# Tuning a minibinder against a ketosteroid isomerase homolog

The target is a ketosteroid isomerase homolog: MNDERVIADLHERWVFGWDRREGDEPFDFRRVFGEFYDFGSPDVRLYDDFDPEHRVATSAAAYGEIWTPAFQEMISAHHAVDDGPHVLVSGDLAASTLRFVARIATPDGVTDIRTTTSLVWRRTPDGWRIVREHNSTQSLPSGEFDGRFGEDRQDSGPVSAG

The starting minibinder is: SRKRREALRRFLRELRYWTLRFIEAFRGFPQRERDFDRRMGGPTPESLAYFRAQTAEYRAWGIRQRRRALARFLRAWAAA

Predicted complex (target, then binder):
Amino acid sequence: MNDERVIADLHERWVFGWDRREGDEPFDFRRVFGEFYDFGSPDVRLYDDFDPEHRVATSAAAYGEIWTPAFQEMISAHHAVDDGPHVLVSGDLAASTLRFVARIATPDGVTDIRTTTSLVWRRTPDGWRIVREHNSTQSLPSGEFDGRFGEDRQDSGPVSAG
Amino acid sequence: SRKRREALRRFLRELRYWTLRFIEAFRGFPQRERDFDRRMGGPTPESLAYFRAQTAEYRAWGIRQRRRALARFLRAWAAA
């Protein structure tokens, strides 16, 4: 598999890695995202404008601390790729851009979002790892992307199993 | 009544399900944390704080799911 396909697969798995159904185990940043980030690197810059404080994390651990409270509040999250991934590879660095839509449920309600994500990956002995991240999110009008999240319609967990 | 017996059977199945889910999670989670710390050269204060916080989340999750099952049972029992 060439590097472009490896990066594309990684970015897609990064998007779907936080799919969530009601009753799932607590969010665990290391379990969900551990393969994607270089936790040992002092040279990361990780940003998501969905953070109301607009913080730039300089370590993967700090980034996980920023997002863990919000992810623990999610009842469900379902994703679909809207565009990309679009990948450029040069030696031991790669860049990928992807746009996804997501439906996120919390106790406060359901929100549909569209996020454009740009990641920079560095090759390490253990694989490619994110070293730069920039995400921009917009809220979507209710219902515009109905049907895009249908693969997770089946009941799972105890309610349907009885 | 028949409906109350069904509600009780469903409740017992849900309790078993969530108890087994909790046991399985607590079999895996601590090992993943030890493996992570080993890869990073040993535990740090941040790594230990992460472990404590995640342990608390798993415990709260187990309690919350069992409480939800009980609430569903009580509603079904009352409605029967």

Every structure here is computed, and every verdict on binding comes from a prediction about the interface rather than a measurement.

Trial 1. Mutating the binder with W18R and Y58K is expected to hurt badly. In the starting design, W18 on the first helix rests against target G23, while Y58 on the second helix lies over target E25 and P26 and hydrogen bonds to E25. The variant has no reliably modelled binding position, so its contacts cannot be read. Positive charges might seem a good match for this acidic loop, but flexible side chains probably cannot replace the broad surfaces of the rings. The starting design remains the working design.

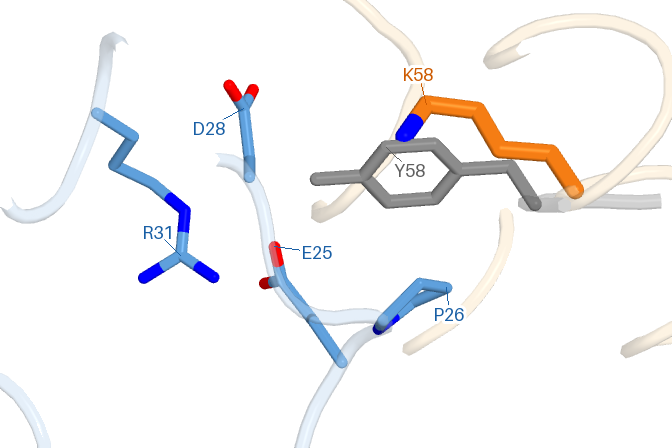
Y58K, with the variant laid onto the earlier pose near target E25, P26, D28 and R31; the old side chain is gray, the new one orange and the target's residues blue. Each close-up shows one of several predicted models, with close polar atoms joined by dashes; only those that persist from model to model count as bonds in the text.

Trial 2. Y50V with E57N gives a poorer predicted binder, and neither mutation is kept. Binder Y50, on the second helix, touches target D28 and R30 and hydrogen bonds to D28 and the backbone of F29 and R30. Valine is short, has no hydroxyl and makes no lasting contact in its place. Further along the helix, N57 still meets target P26 but loses the glutamate's contact with Q72, and the binder shifts on the target. The missing tyrosine bonds are a likely cause, though both mutations may contribute.

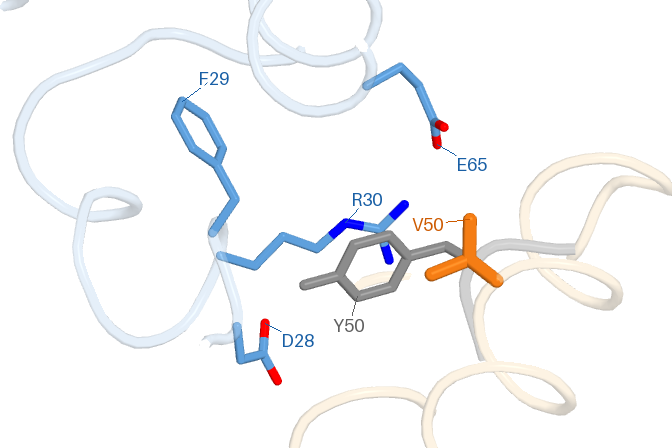
Y50V, shown with target D28, F29, R30 and E65.

Trial 3. The pair Q54M and E57A is predicted to be beneficial. Binder Q54 touches target D28 and hydrogen bonds to the backbone of F27; methionine gives up that bond but lies against both residues. One helical turn away, A57 keeps the contact with target P26 and lets go of Q72. Nonpolar side chains may suit this patch because they cover it without burying polar groups, and removing E57 also takes a negative charge away from an acidic loop. Both mutations enter the working design.

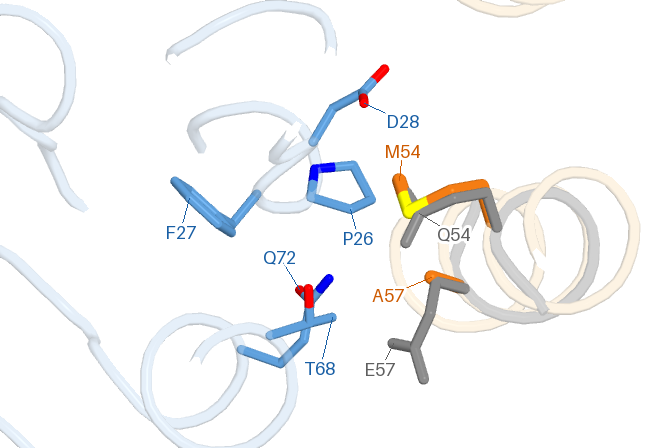
Q54M and E57A, shown with target P26, F27, D28, T68 and Q72.

Trial 4. A25D and E46R together are expected to hurt. Binder A25, on the first helix, sits snugly against target E25, which the new aspartate only grazes. On the second helix, E46 brushes target R30, and arginine puts a positive charge beside it. Both mutations therefore bring like charges together, a plausible reason for the setback. The binder shifts, its R21 finding target G23 and E25 and its F36 reaching target G34. However, binder R32 loses its salt bridge to target D28, Y50 its hydrogen bond to the target's F29 backbone, and Y58 its bond to target E25. The working design is unchanged.

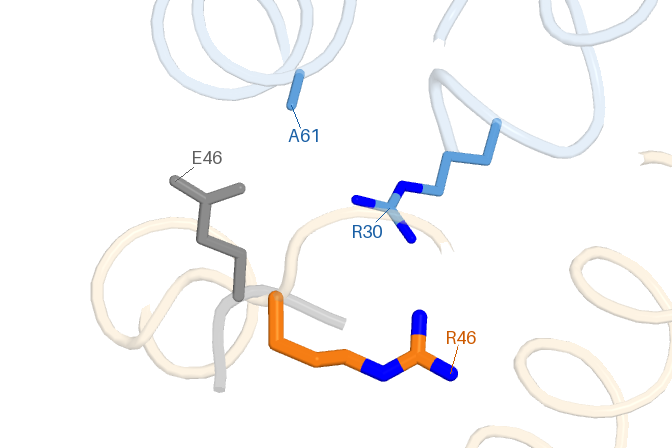
E46R, shown with target R30 and A61.

Trial 5. With W18D and R39E, the design is a much poorer predicted binder and is set aside. Binder W18 again loses the ring that covers target G23, while R39, late in the first helix, has no regular contact to lose. No trustworthy placement emerges for the variant. Large losses have now accompanied both a positive and a negative residue at position 18, which hints that the ring matters, although each came with a second mutation.

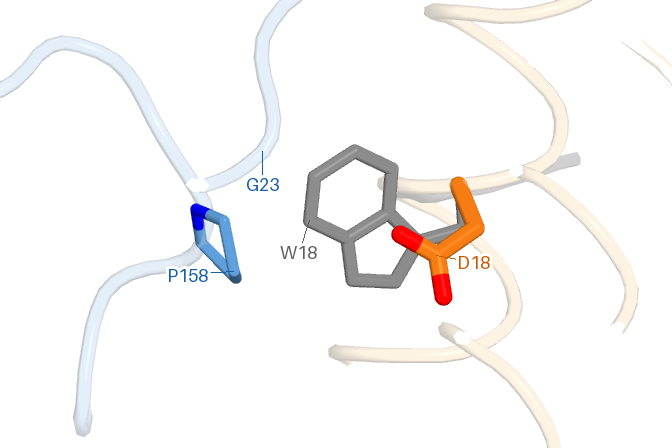
W18D, with the variant laid onto the earlier pose near target G23 and P158.

Trial 6. Combining Y50D with R68M is predicted to be deleterious. Aspartate at binder position 50 loses the tyrosine's hydrogen bonds to target D28, F29 and R30, and leaves a negative charge close to D28. Binder R68, further down the second helix, forms a salt bridge with target E22, which uncharged methionine hardly reaches. Either loss could account for the result, and Y50 and R68 both stay.

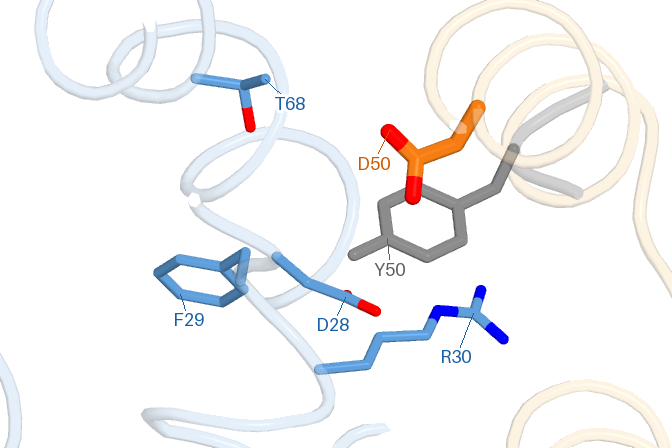
Y50D, shown with target D28, F29, R30 and T68.

Trial 7. L20A and P30L, both in the binder's first helix, are expected to help. Neither position consistently touches the target, before or after. The only change in contacts is that binder E33 no longer sits close to the like charge of target D28. Proline lacks the backbone NH that a helix uses for hydrogen bonding, so leucine may steady the helix carrying R32, E33 and F36. That is an inference, since the contacts explain little and L20A could also matter. The working design takes both mutations.

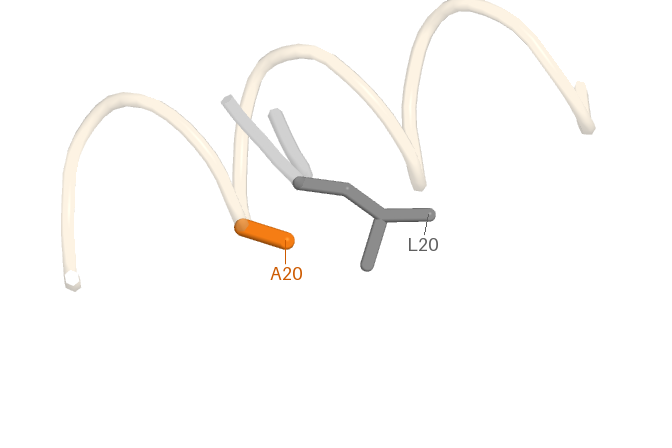
L20A, with no target residue close enough to be drawn.

Trial 8. Introducing Y17H and W61I is predicted to be strongly deleterious. Binder W61, on the second helix, spreads across target D24, E25 and P26 and hydrogen bonds to the backbone of G23 and D24. Isoleucine has neither the wide ring nor its NH donor and retains only P26; a new contact between binder A57 and target Q72 does not make up the difference. Position 17 is not steadily engaged in the working design or the variant, so the tryptophan is the likelier source of the loss. The pair is dropped.

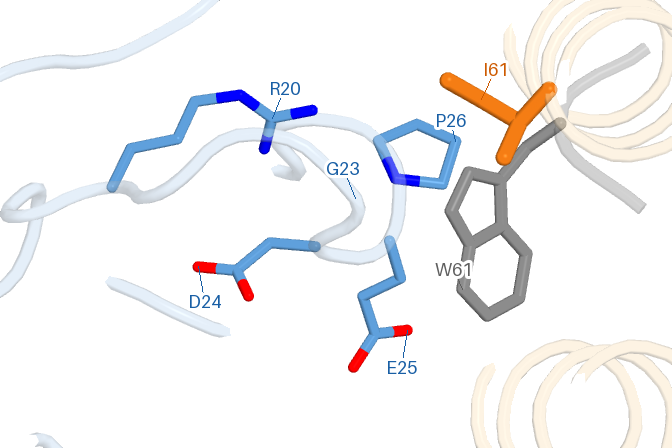
W61I, shown with target R20, G23, D24, E25 and P26.

Trial 9. A design carrying E33R and F36N is a poorer predicted binder. Both positions lie on the binder's first helix and face target R30. E33 forms a salt bridge with it, whereas arginine, with the charge reversed, makes no stable contact. Binder F36 nestles against target R30 and F39, but the smaller, polar asparagine only skims R30. The target's arginine seems to favor an acid for its charged tip and a ring alongside it, so the working design holds on to both.

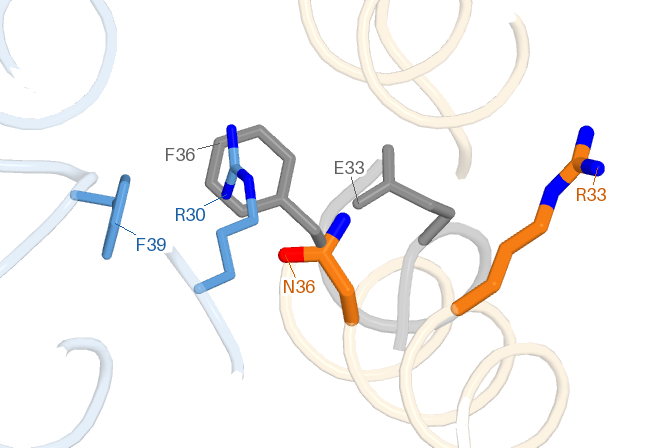
F36N and E33R, shown with target R30 and F39.

Trial 10. Next come F36R and M54Q, which are expected to hurt. Arginine at binder position 36 still lies against target R30, but it brings a like charge and loses target F39. Glutamine at binder position 54 trades methionine's contact with target D28 for hydrogen bonds to the target's F27 backbone and Q72. Those bonds do not rescue the pair, perhaps because polar groups must shed water to form them, or because the loss at position 36 outweighs them. Neither mutation is carried forward.

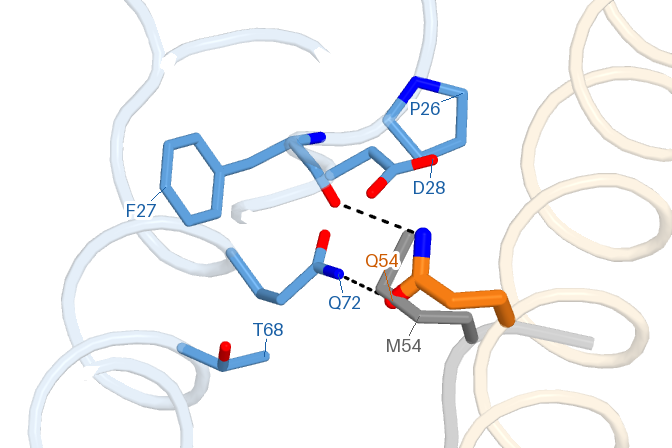
M54Q, shown with target P26, F27, D28, T68 and Q72.

Trial 11. R32K plus E46L is predicted to be deleterious. Binder R32 rests against target R31 despite their shared charge and forms a salt bridge with target D28. Lysine keeps the R31 contact but not the bridge, suggesting that arginine's longer reach and forked tip matter here. Binder E46 only grazes target E65, and leucine makes similarly faint contacts with R30, A61 and E65. Elsewhere, binder F29 meets target D28 and binder A57 meets target Q72, but binder E33 returns to the like charge of D28. The working design stays as it is.

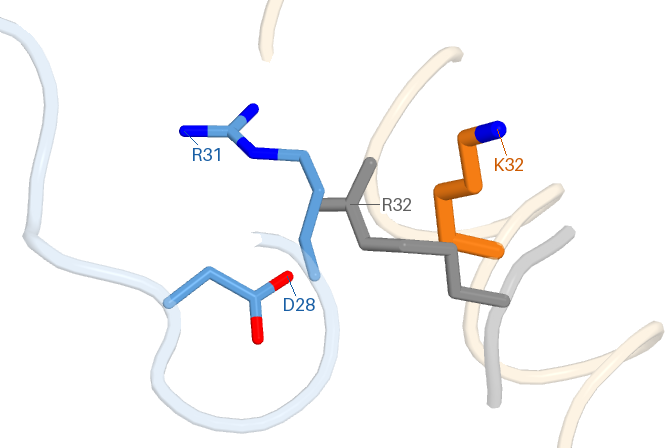
R32K, shown with target D28 and R31.

Trial 12. Pairing R13A with F36R makes a far poorer predicted binder, and the variant is discarded. Binder F36 again gives up the ring that meets target R30 and F39, and this time the model cannot settle on a convincing complex. Binder R13 touched target G162 in the starting design but has no persistent contact in the working design. The contacts do not explain why this pair fares worse than F36R did with M54Q.

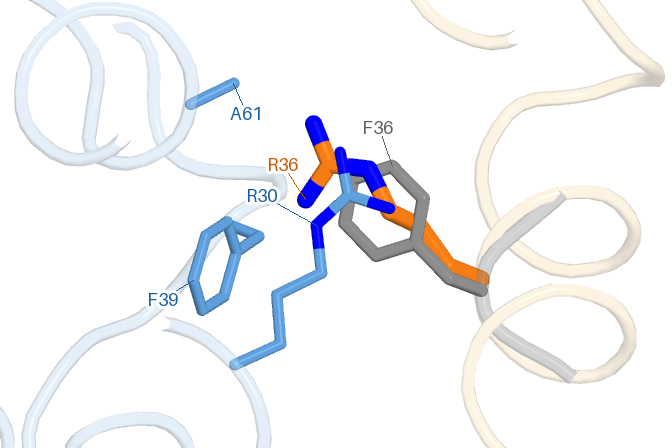
F36R, with the variant laid onto the earlier pose near target R30, F39 and A61.

Trial 13. The mutations R34A and A57I are expected to help, and both join the working design. Binder position 34, on the first helix, stays clear of the target with either residue. At binder position 57, isoleucine keeps alanine's contact with target P26 and extends to Q72. It thus spans the same residues as the original glutamate without the charge, which may be why it fits. Binder E33 also settles more closely against target R30, although W61 loses its hydrogen bond to the backbone of target G23.

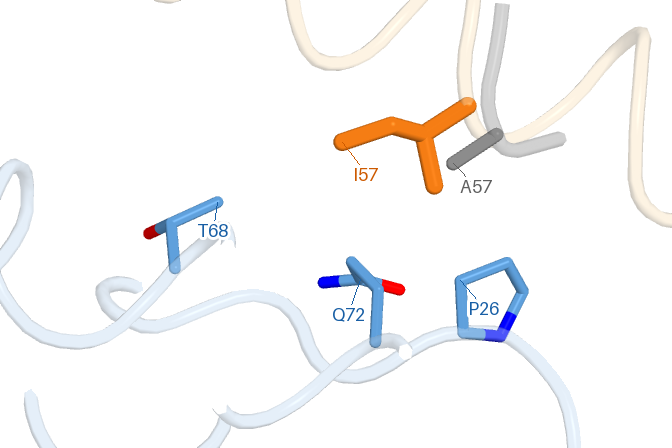
A57I, shown with target P26, T68 and Q72.

Trial 14. M54F and I57L, in the binder's second helix, are expected to hurt a great deal. Phenylalanine touches target D28 just as methionine does, while leucine keeps target P26 but loses Q72. Binder W61 regains its bond to the target's G23 backbone. These modest changes do not account for so large a drop. A rigid ring or a differently branched side chain may fit poorly here, so being nonpolar appears not to be enough. M54 and I57 remain.

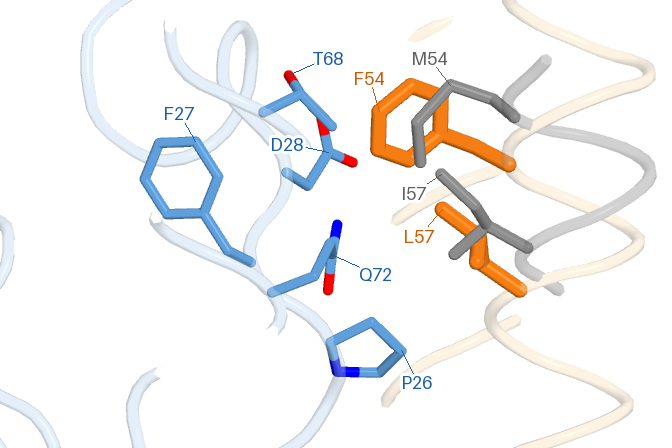
M54F and I57L, shown with target P26, F27, D28, T68 and Q72.

Trial 15. Q31E with A34R is predicted to be neutral, so the working design stands. Neither position on the binder's first helix engages the target in either version. Since arginine returns to position 34 at no evident cost, A57I probably supplied the gain in trial 13, unless Q31E is masking an effect.

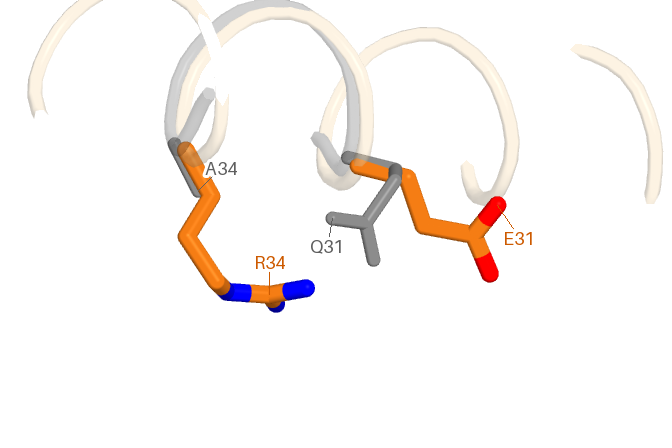
Q31E and A34R, with no target residue close enough to be drawn.

The best design overall comes from trial 13 and differs from the start by L20A, P30L, R34A, Q54M and E57I. It is a far better predicted binder, with a confidently modelled interface.

Its sequence is: SRKRREALRRFLRELRYWTARFIEAFRGFLQREADFDRRMGGPTPESLAYFRAMTAIYRAWGIRQRRRALARFLRAWAAA

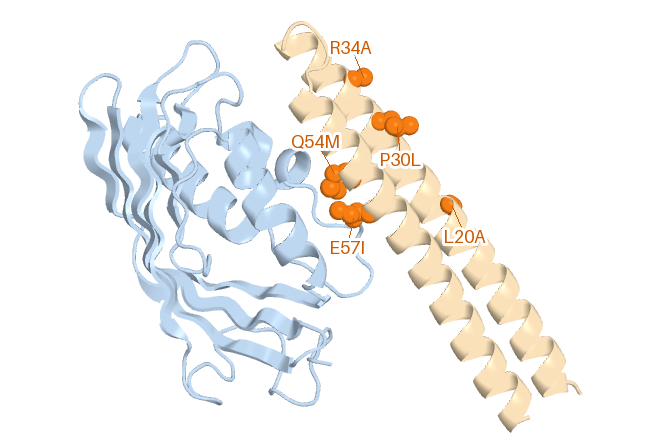
The whole final complex, with the target in pale blue, the binder in pale orange and the side chains that differ from the start as orange spheres.

The predictions favor a binder that covers the target's acidic loop from E22 to D28 with aromatic rings. Binder W18 rests on target G23, while W61 and Y58 cover the stretch from D24 to P26 and add hydrogen bonds. Binder Y50 bonds to target D28 and the backbone just beyond it, and binder F36 and M40 meet target F39. Between the rings, the preferred side chains are nonpolar and closely fitted: a small alanine at binder position 25, a flexible methionine at 54 and an isoleucine at 57 that reaches both target P26 and Q72.

The favored charges form specific pairs: binder R32 with target D28, binder E33 with target R30, and binder R68 with target E22. A first helix without the proline at position 30 may also help. Because the mutations came in pairs, these individual preferences remain inferences. The predictions argue against replacing the interface rings with small or charged residues, placing new acids beside target E25 or D28, or adding arginines beside target R30. They also discourage assuming that a similar side chain, such as lysine for arginine or leucine for isoleucine, will do the same job.